# Fitting a minibinder to a Frankiaceae carrier domain

How can a small helical protein hold a surface that mixes oily side chains, charged groups and exposed backbone? It must cover the nonpolar parts without leaving buried polar groups short of partners. The target here is a carrier domain-containing protein from Frankiaceae, and the binder has 92 residues.

Target sequence: MSQQVEDIEIFIIDIVSQRLEVPVEEIPSDAAIGSFGIDSFGAVEIAVALKNTYDVLFVAGEIGVDFTIADIAELAVEKLAQPVDVGA

Starting binder: LLKKLKRRYRRRIRRRLRVIVRVFLPRHSRRMQRIVRIYYRLAQIPGLSEEEADDVFNQAENIVYAVEQEYGAEFEAELAAAGEAADDDENN

Predicted starting complex, target first:
């Protein structure tokens, strides 16, 4: 659990670092992403990256700019815990 | 029937993406432009599996949503203008 969450947090931090062009050390995982410059398009970039790398699907508006990176990572792990419907 | 309803929905998303690519995308970073253009191109592929198409159009919806959040009424105005242009180009 915490290992997987931390792995995804690091992944998201790297994406945010590249988008904002700031060092990973300056990116808080416990502050709302909107508070350090991530807008709705940044949330799309994160959602796309998570889908491409972890095959996690976020619906429109699910990643709000009021979410923290930790929140997003926890939600991603929750979605990974349900990768197959019960009938599979 | 469900496939037919999904086709209509997907066409609406493509039209919205078209407006986004033409009007709003030049205002954004090259990275965001690449993401949007990729999903616009993927949305044009008719031979996707249902799971692939659902994933593509889910991400396309995320893009449309972000434009709605950031541009609001301006986006609605451009959709209305494109609807008039679409009637000229795409017939109603």
């Amino acid at each position: 659990m915490s290992q997987q969450v931390e792995d995804i947090e690091i992944f998201i931090i790297d994406i945010v670092s590249q988008r904002l062009e700031v060092p990973v050390e300056e990116i808080p995982s416990d502050a709302a992403i909107g508070s350090f410059g991530i807008d709705s398009f940044g949330a799309v970039e994160i959602a796309v990256a998570l889908k491409n790398t972890y095959d996690v699907l976020f619906v429109a508006g699910e990643i709000g700019v009021d979410f923290t990176i930790a929140d997003i990572a926890e939600l991603a792990v929750e979605k990974l815990a349900q990768p197959v419907d019960v009938g599979a | 029937l469900l496939k037919k309803l999904k086709r209509r929905y997907r066409r609406r998303i493509r039209r919205r993406l078209r407006v986004i690519v033409r009007v709003f995308l030049p205002r954004h970073s090259r990275r965001m432009q690449r993401i949007v253009r990729i999903y616009y191109r993927l949305a044009q592929i008719p031979g996707l599996s249902e799971e692939e198409a659902d994933d593509v159009f889910n991400q396309a919806e995320n893009i449309v949503y972000a434009v709605e959040q950031e541009y609001g009424a301006e986006f609605e105005a451009e959709l209305a203008a494109a609807g008039e242009a679409a009637d000229d180009d795409e017939n109603n």

Nothing here is measured: the structures are predictions, and every verdict on binding is computed from their interfaces.

Binder helices 2 and 3 face a helical stretch of the target, carrying F41, E45, V48 and K51, and a target loop running from L57 to G61. Each mutant is made from the best design so far, the incumbent, and compared with it. Residues belong to the binder unless marked as the target's.

## Helix 3 and the target's loops

Problem: What do Q59->K and A66->F, both in helix 3, do to the starting design?

Solution: They are predicted to be strongly deleterious, and the mutant cannot be placed reliably on the target. A66 sits against target S40 and F41, where a phenyl ring may not fit. Q59 only grazes target V48, K51 and their neighbors, and lysine would bring like charge toward that K51. Either swap could be responsible.

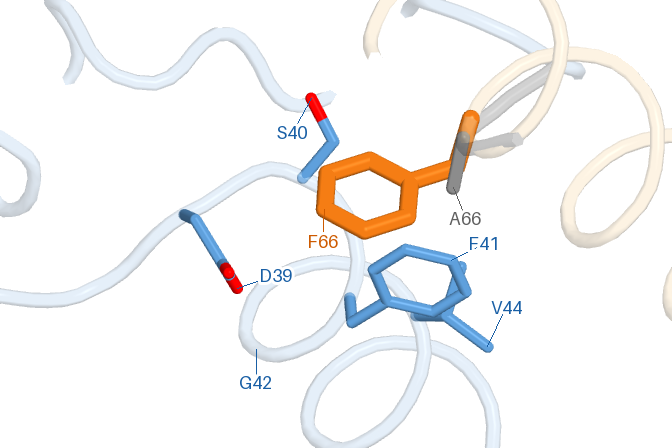
A66->F, laid onto the earlier pose near target S40 and F41, with the old side chain gray, the new one orange and target residues blue. These views use one predicted model apiece and draw its polar contacts as dashes; the text goes by what most predictions agree on, which may be fewer bonds.

Problem: How does helix 3 take Y65->S with Q69->H?

Solution: The pair is computed to be highly unfavorable, with no dependable binding arrangement. Y65 covers target A60 and G61, whose minimal side chains let a ring approach the backbone. Serine probably cannot provide that cover. Q69 merely brushes target S40, though its swap may also contribute.

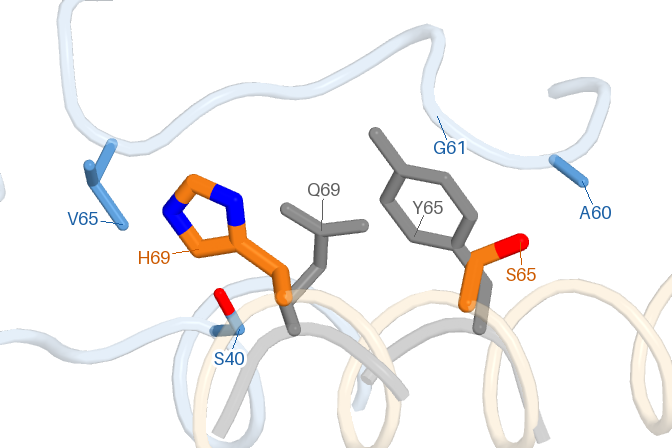
Y65->S and Q69->H beside target S40, A60 and G61.

Problem: Suppose methionine enters helix 3 twice, as N58->M and Y65->M. What follows?

Solution: This is predicted to be very deleterious, and the mutant's placement is uncertain. N58 touches target L57 and hydrogen bonds to the backbone of target F58. Methionine cannot keep that bond, nor offer the flat face that Y65 lays over target A60 and G61. The two costs cannot be separated.

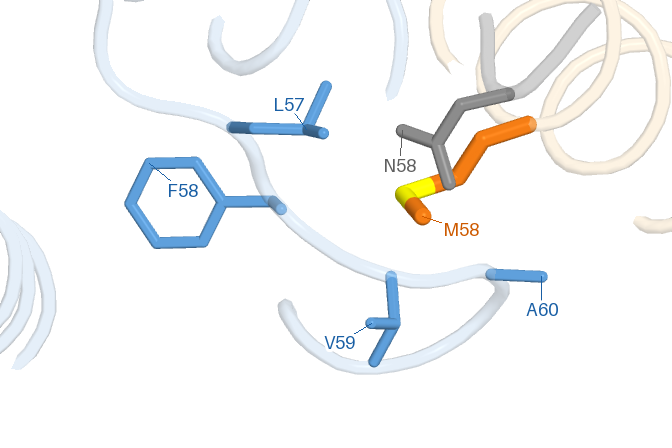
N58->M near target L57, F58, V59 and A60.

Problem: What is the effect of Q69->N and E70->S, farther along helix 3?

Solution: Shortening both is computed to be strongly unfavorable, leaving no credible complex. E70 lies close to the like charge of target D39, but it also rests against target F41 and hydrogen bonds to target S40 and its backbone. Serine removes the repulsion yet probably falls short of those partners. Q69 has little contact to lose.

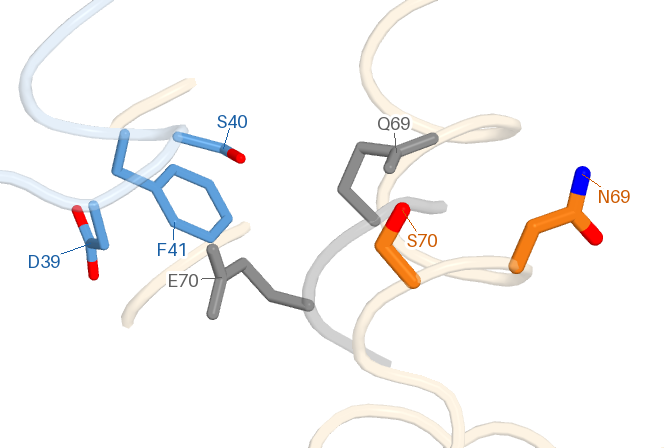
E70->S and Q69->N, laid onto the earlier pose by target D39, S40 and F41.

Problem: How do F57->Y and E84->D, also in helix 3, compare with the incumbent?

Solution: They are predicted to be beneficial, and this mutant becomes the incumbent. Neither position touches the target steadily, before or after. Elsewhere, M32 gains contact with target E45, which may reflect a small shift in seating, but the contacts at the swapped positions do not explain the gain.

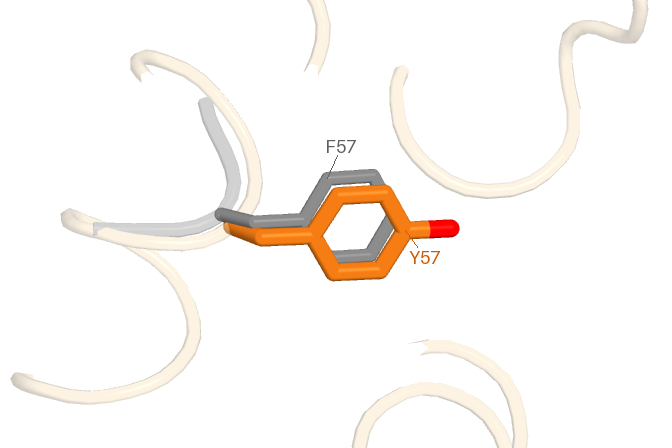
F57->Y, with no target residue close enough to draw.

Problem: What happens when helix 3 receives N58->D and E70->W?

Solution: The outcome is computed to be highly unfavorable, without a trustworthy binding mode. Aspartate lacks the amide donor that N58 can offer the backbone of target F58. Tryptophan puts a bulky ring where E70 hydrogen bonds to target S40. Both plausibly disturb polar pairing.

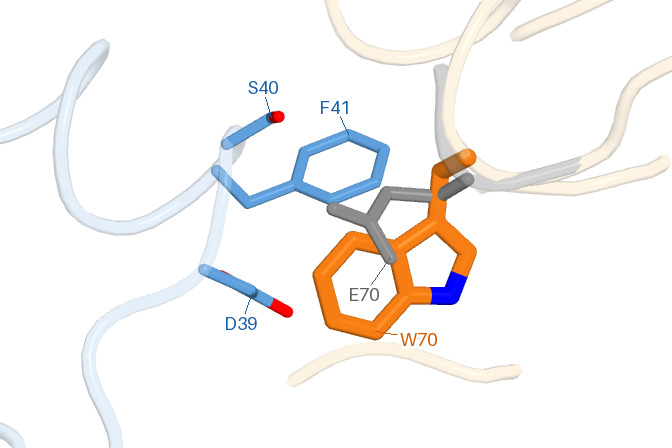
E70->W, laid onto the earlier pose near target D39, S40 and F41.

## Helices 2 and 3 along the target helix

Problem: How does M32->Y in helix 2 fare alongside I63->A in helix 3?

Solution: The combination is predicted to be severely deleterious, and the mutant finds no convincing seat. M32 lies against target F41 and E45, a space that may suit a flexible chain better than a rigid ring. I63 only skims target V44, but trimming it could loosen the binder's own core.

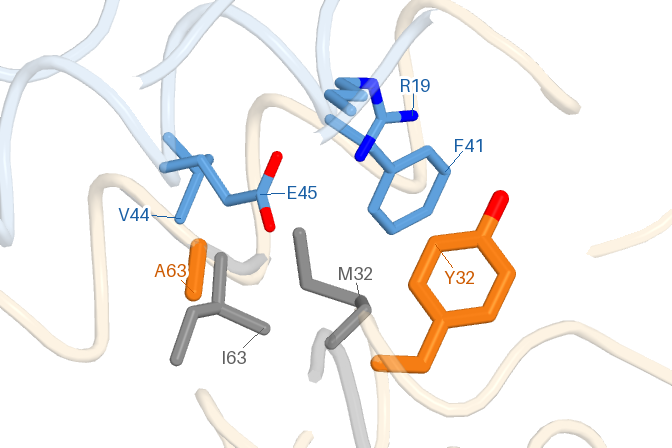
M32->Y and I63->A, laid onto the earlier pose by target F41, V44 and E45.

Problem: What about M32->F in helix 2 with N58->V in helix 3?

Solution: This pair is computed to be unfavorable. F32 keeps contact with target F41 and trades target E45 for V44, while S29 gains a hydrogen bond to that E45. V58 touches target L57 and V59 but gives up asparagine's backbone bond. The new contacts bring no net benefit, and this mutant alone cannot show which swap costs more.

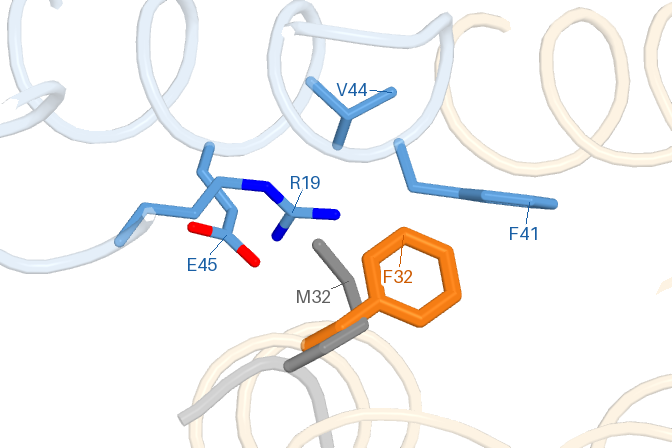
M32->F near target R19, F41, V44 and E45.

Problem: What comes of I35->L and Y39->V, both in helix 2?

Solution: A strongly deleterious effect is predicted. L35 still meets target E45 and V48, but V39 loses tyrosine's contact with that V48. Elsewhere, N62 reaches target V44, M32 leaves target E45, and E70 loses its bond to the side chain of target S40. These scattered changes suggest that the whole binder sits differently.

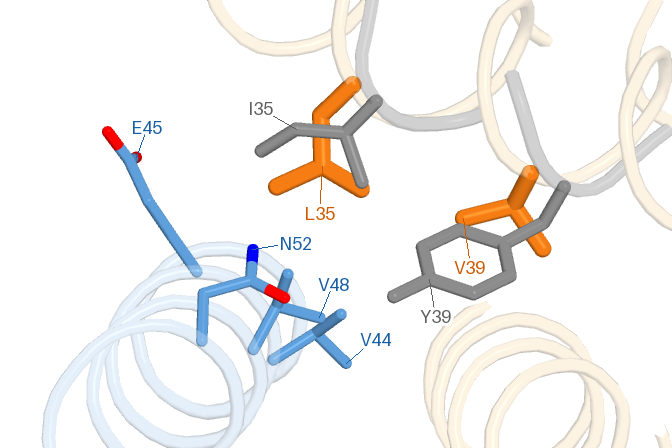
I35->L and Y39->V facing target V44, E45, V48 and N52.

Problem: Where do M32->R in helix 2 and Y65->H in helix 3 leave the design?

Solution: They are computed to be very unfavorable, and no reliable complex emerges. Arginine might pair with target E45, but it also brings charge to where methionine covers target F41. Histidine offers target A60 and G61 a smaller, more polar ring. Both may weaken nonpolar cover.

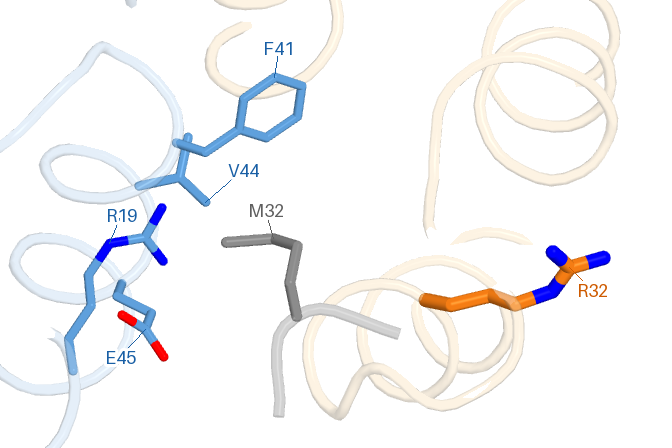
M32->R, laid onto the earlier pose near target R19, F41, V44 and E45.

Problem: How do I63->M and Y71->W in helix 3 perform?

Solution: These swaps are predicted to be highly deleterious, leaving the binder's position in doubt. Y71 leans on target F41 alongside H28, M32, A66 and V67, so a larger ring may crowd the cluster. Methionine also changes the shape at position 63, near target V44, and could share the blame.

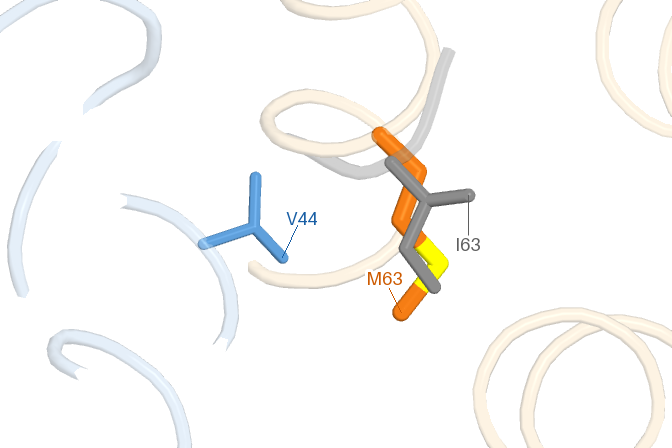
I63->M beside target V44.

Problem: What is expected from R31->K in helix 2 with V67->I in helix 3?

Solution: Conservative as they look, they are computed to be strongly unfavorable, with no well-defined docking. R31 forms a salt bridge with target E45, and lysine keeps the charge but has less reach and fewer donors. V67 touches target F41, where an extra carbon may be too much.

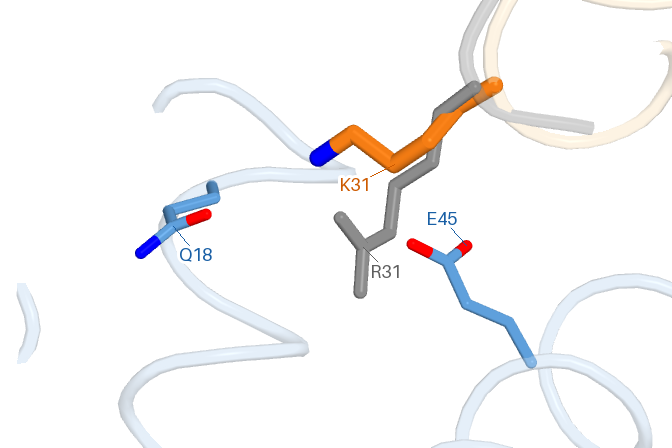
R31->K near target Q18 and E45.

## Around the rim of the interface

Problem: What results from H28->M, in the loop before helix 2, and Q59->I in helix 3?

Solution: The pair is predicted to be beneficial and yields the new incumbent. M28 keeps histidine's contact with target F41. I59 settles against target V48 and K51, which glutamine only grazed, plausibly because it suits valine and lysine's hydrocarbon stem. S29 gains a hydrogen bond to target E45, while Y39 leaves target V48. Neither swap can be credited alone.

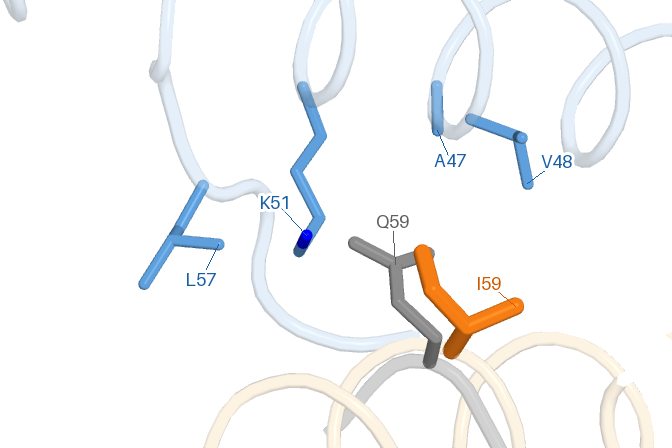
Q59->I among target A47, V48, K51 and L57.

Problem: How does the incumbent respond to E61->I and Y65->W in helix 3?

Solution: The response is computed to be highly unfavorable. I61 makes firmer contact with target A60, and W65 adds target S40 and V44 while keeping target A60 and G61. The broader contact does not explain the loss, though Y65 has now been replaced in several ways, always in losing mutants.

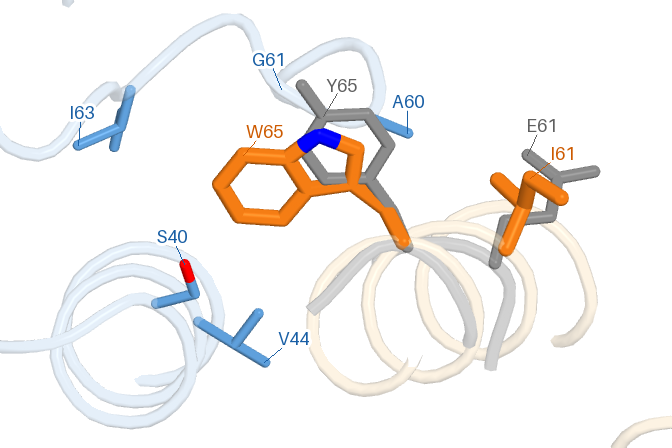
Y65->W and E61->I near target S40, V44, A60 and G61.

Problem: What does P46->A, in the loop before helix 3, do together with N58->V?

Solution: This mutant is predicted to be beneficial and takes over as incumbent. Position 46 has no steady target contact either way. V58 exchanges the bond to target F58's backbone for nonpolar contact with target L57, and D55 loses its salt bridge to target K51. Both polar links therefore seem dispensable. N58->V lost earlier with M32->F, so its partner swap or the background probably matters.

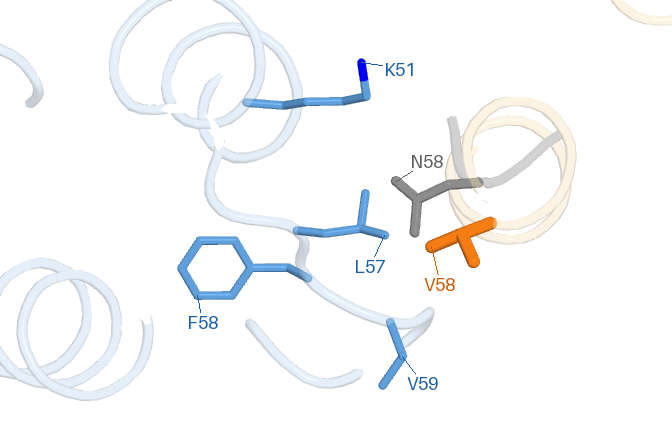
N58->V near target K51, L57, F58 and V59.

Problem: What is the verdict on I35->N in helix 2 with E61->M in helix 3?

Solution: They are computed to be unfavorable. N35 keeps target V48 but loses target E45, and I59 slips off that V48. M61 meets target A60, V58 reaches target V59, and the salt bridge from D55 to target K51 returns. Poorer nonpolar cover around target V48 may outweigh these additions.

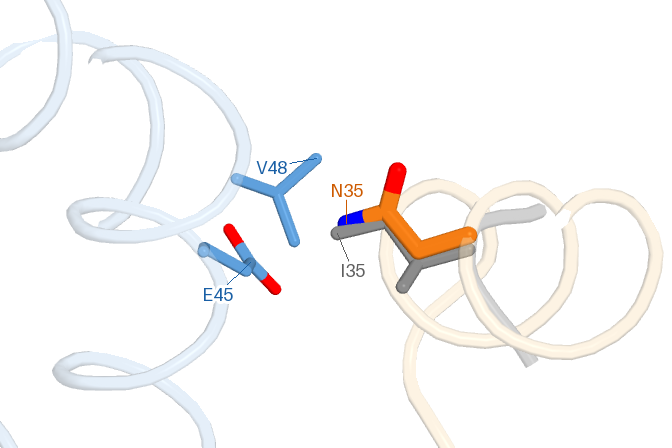
I35->N beside target E45 and V48.

## The whole interface

The best design carries H28->M, P46->A, F57->Y, N58->V, Q59->I and E84->D. Its interface is modelled with confidence and is computed to be far more favorable than the starting one.

Final binder: LLKKLKRRYRRRIRRRLRVIVRVFLPRMSRRMQRIVRIYYRLAQIAGLSEEEADDVYVIAENIVYAVEQEYGAEFEAELAAAGDAADDDENN

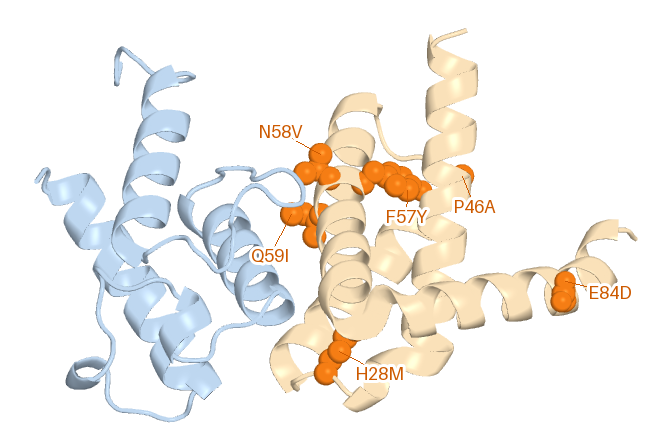
The final complex, with the target pale blue, the binder pale orange and side chains that differ from the start as orange spheres.

Because swaps came in pairs, single-position preferences remain inferences. The predictions favor a snug enclosure of target F41 by flexible M28 and M32, small A66 and V67, and aromatic Y71. They also favor branched nonpolar side chains at 35, 58 and 59 over target V48 and L57, and tyrosine at 65 over target A60 and G61.

Polar partners complete the modelled fit: S29 bonds to target E45, R31 to target Q18, N62 to the backbone of target F58, and E70 to target S40 despite the nearby acid. The predictions argue against extra bulk around target F41, positive charge at 32 or 59, a polar residue at 35, and replacing R31, Y65 or E70.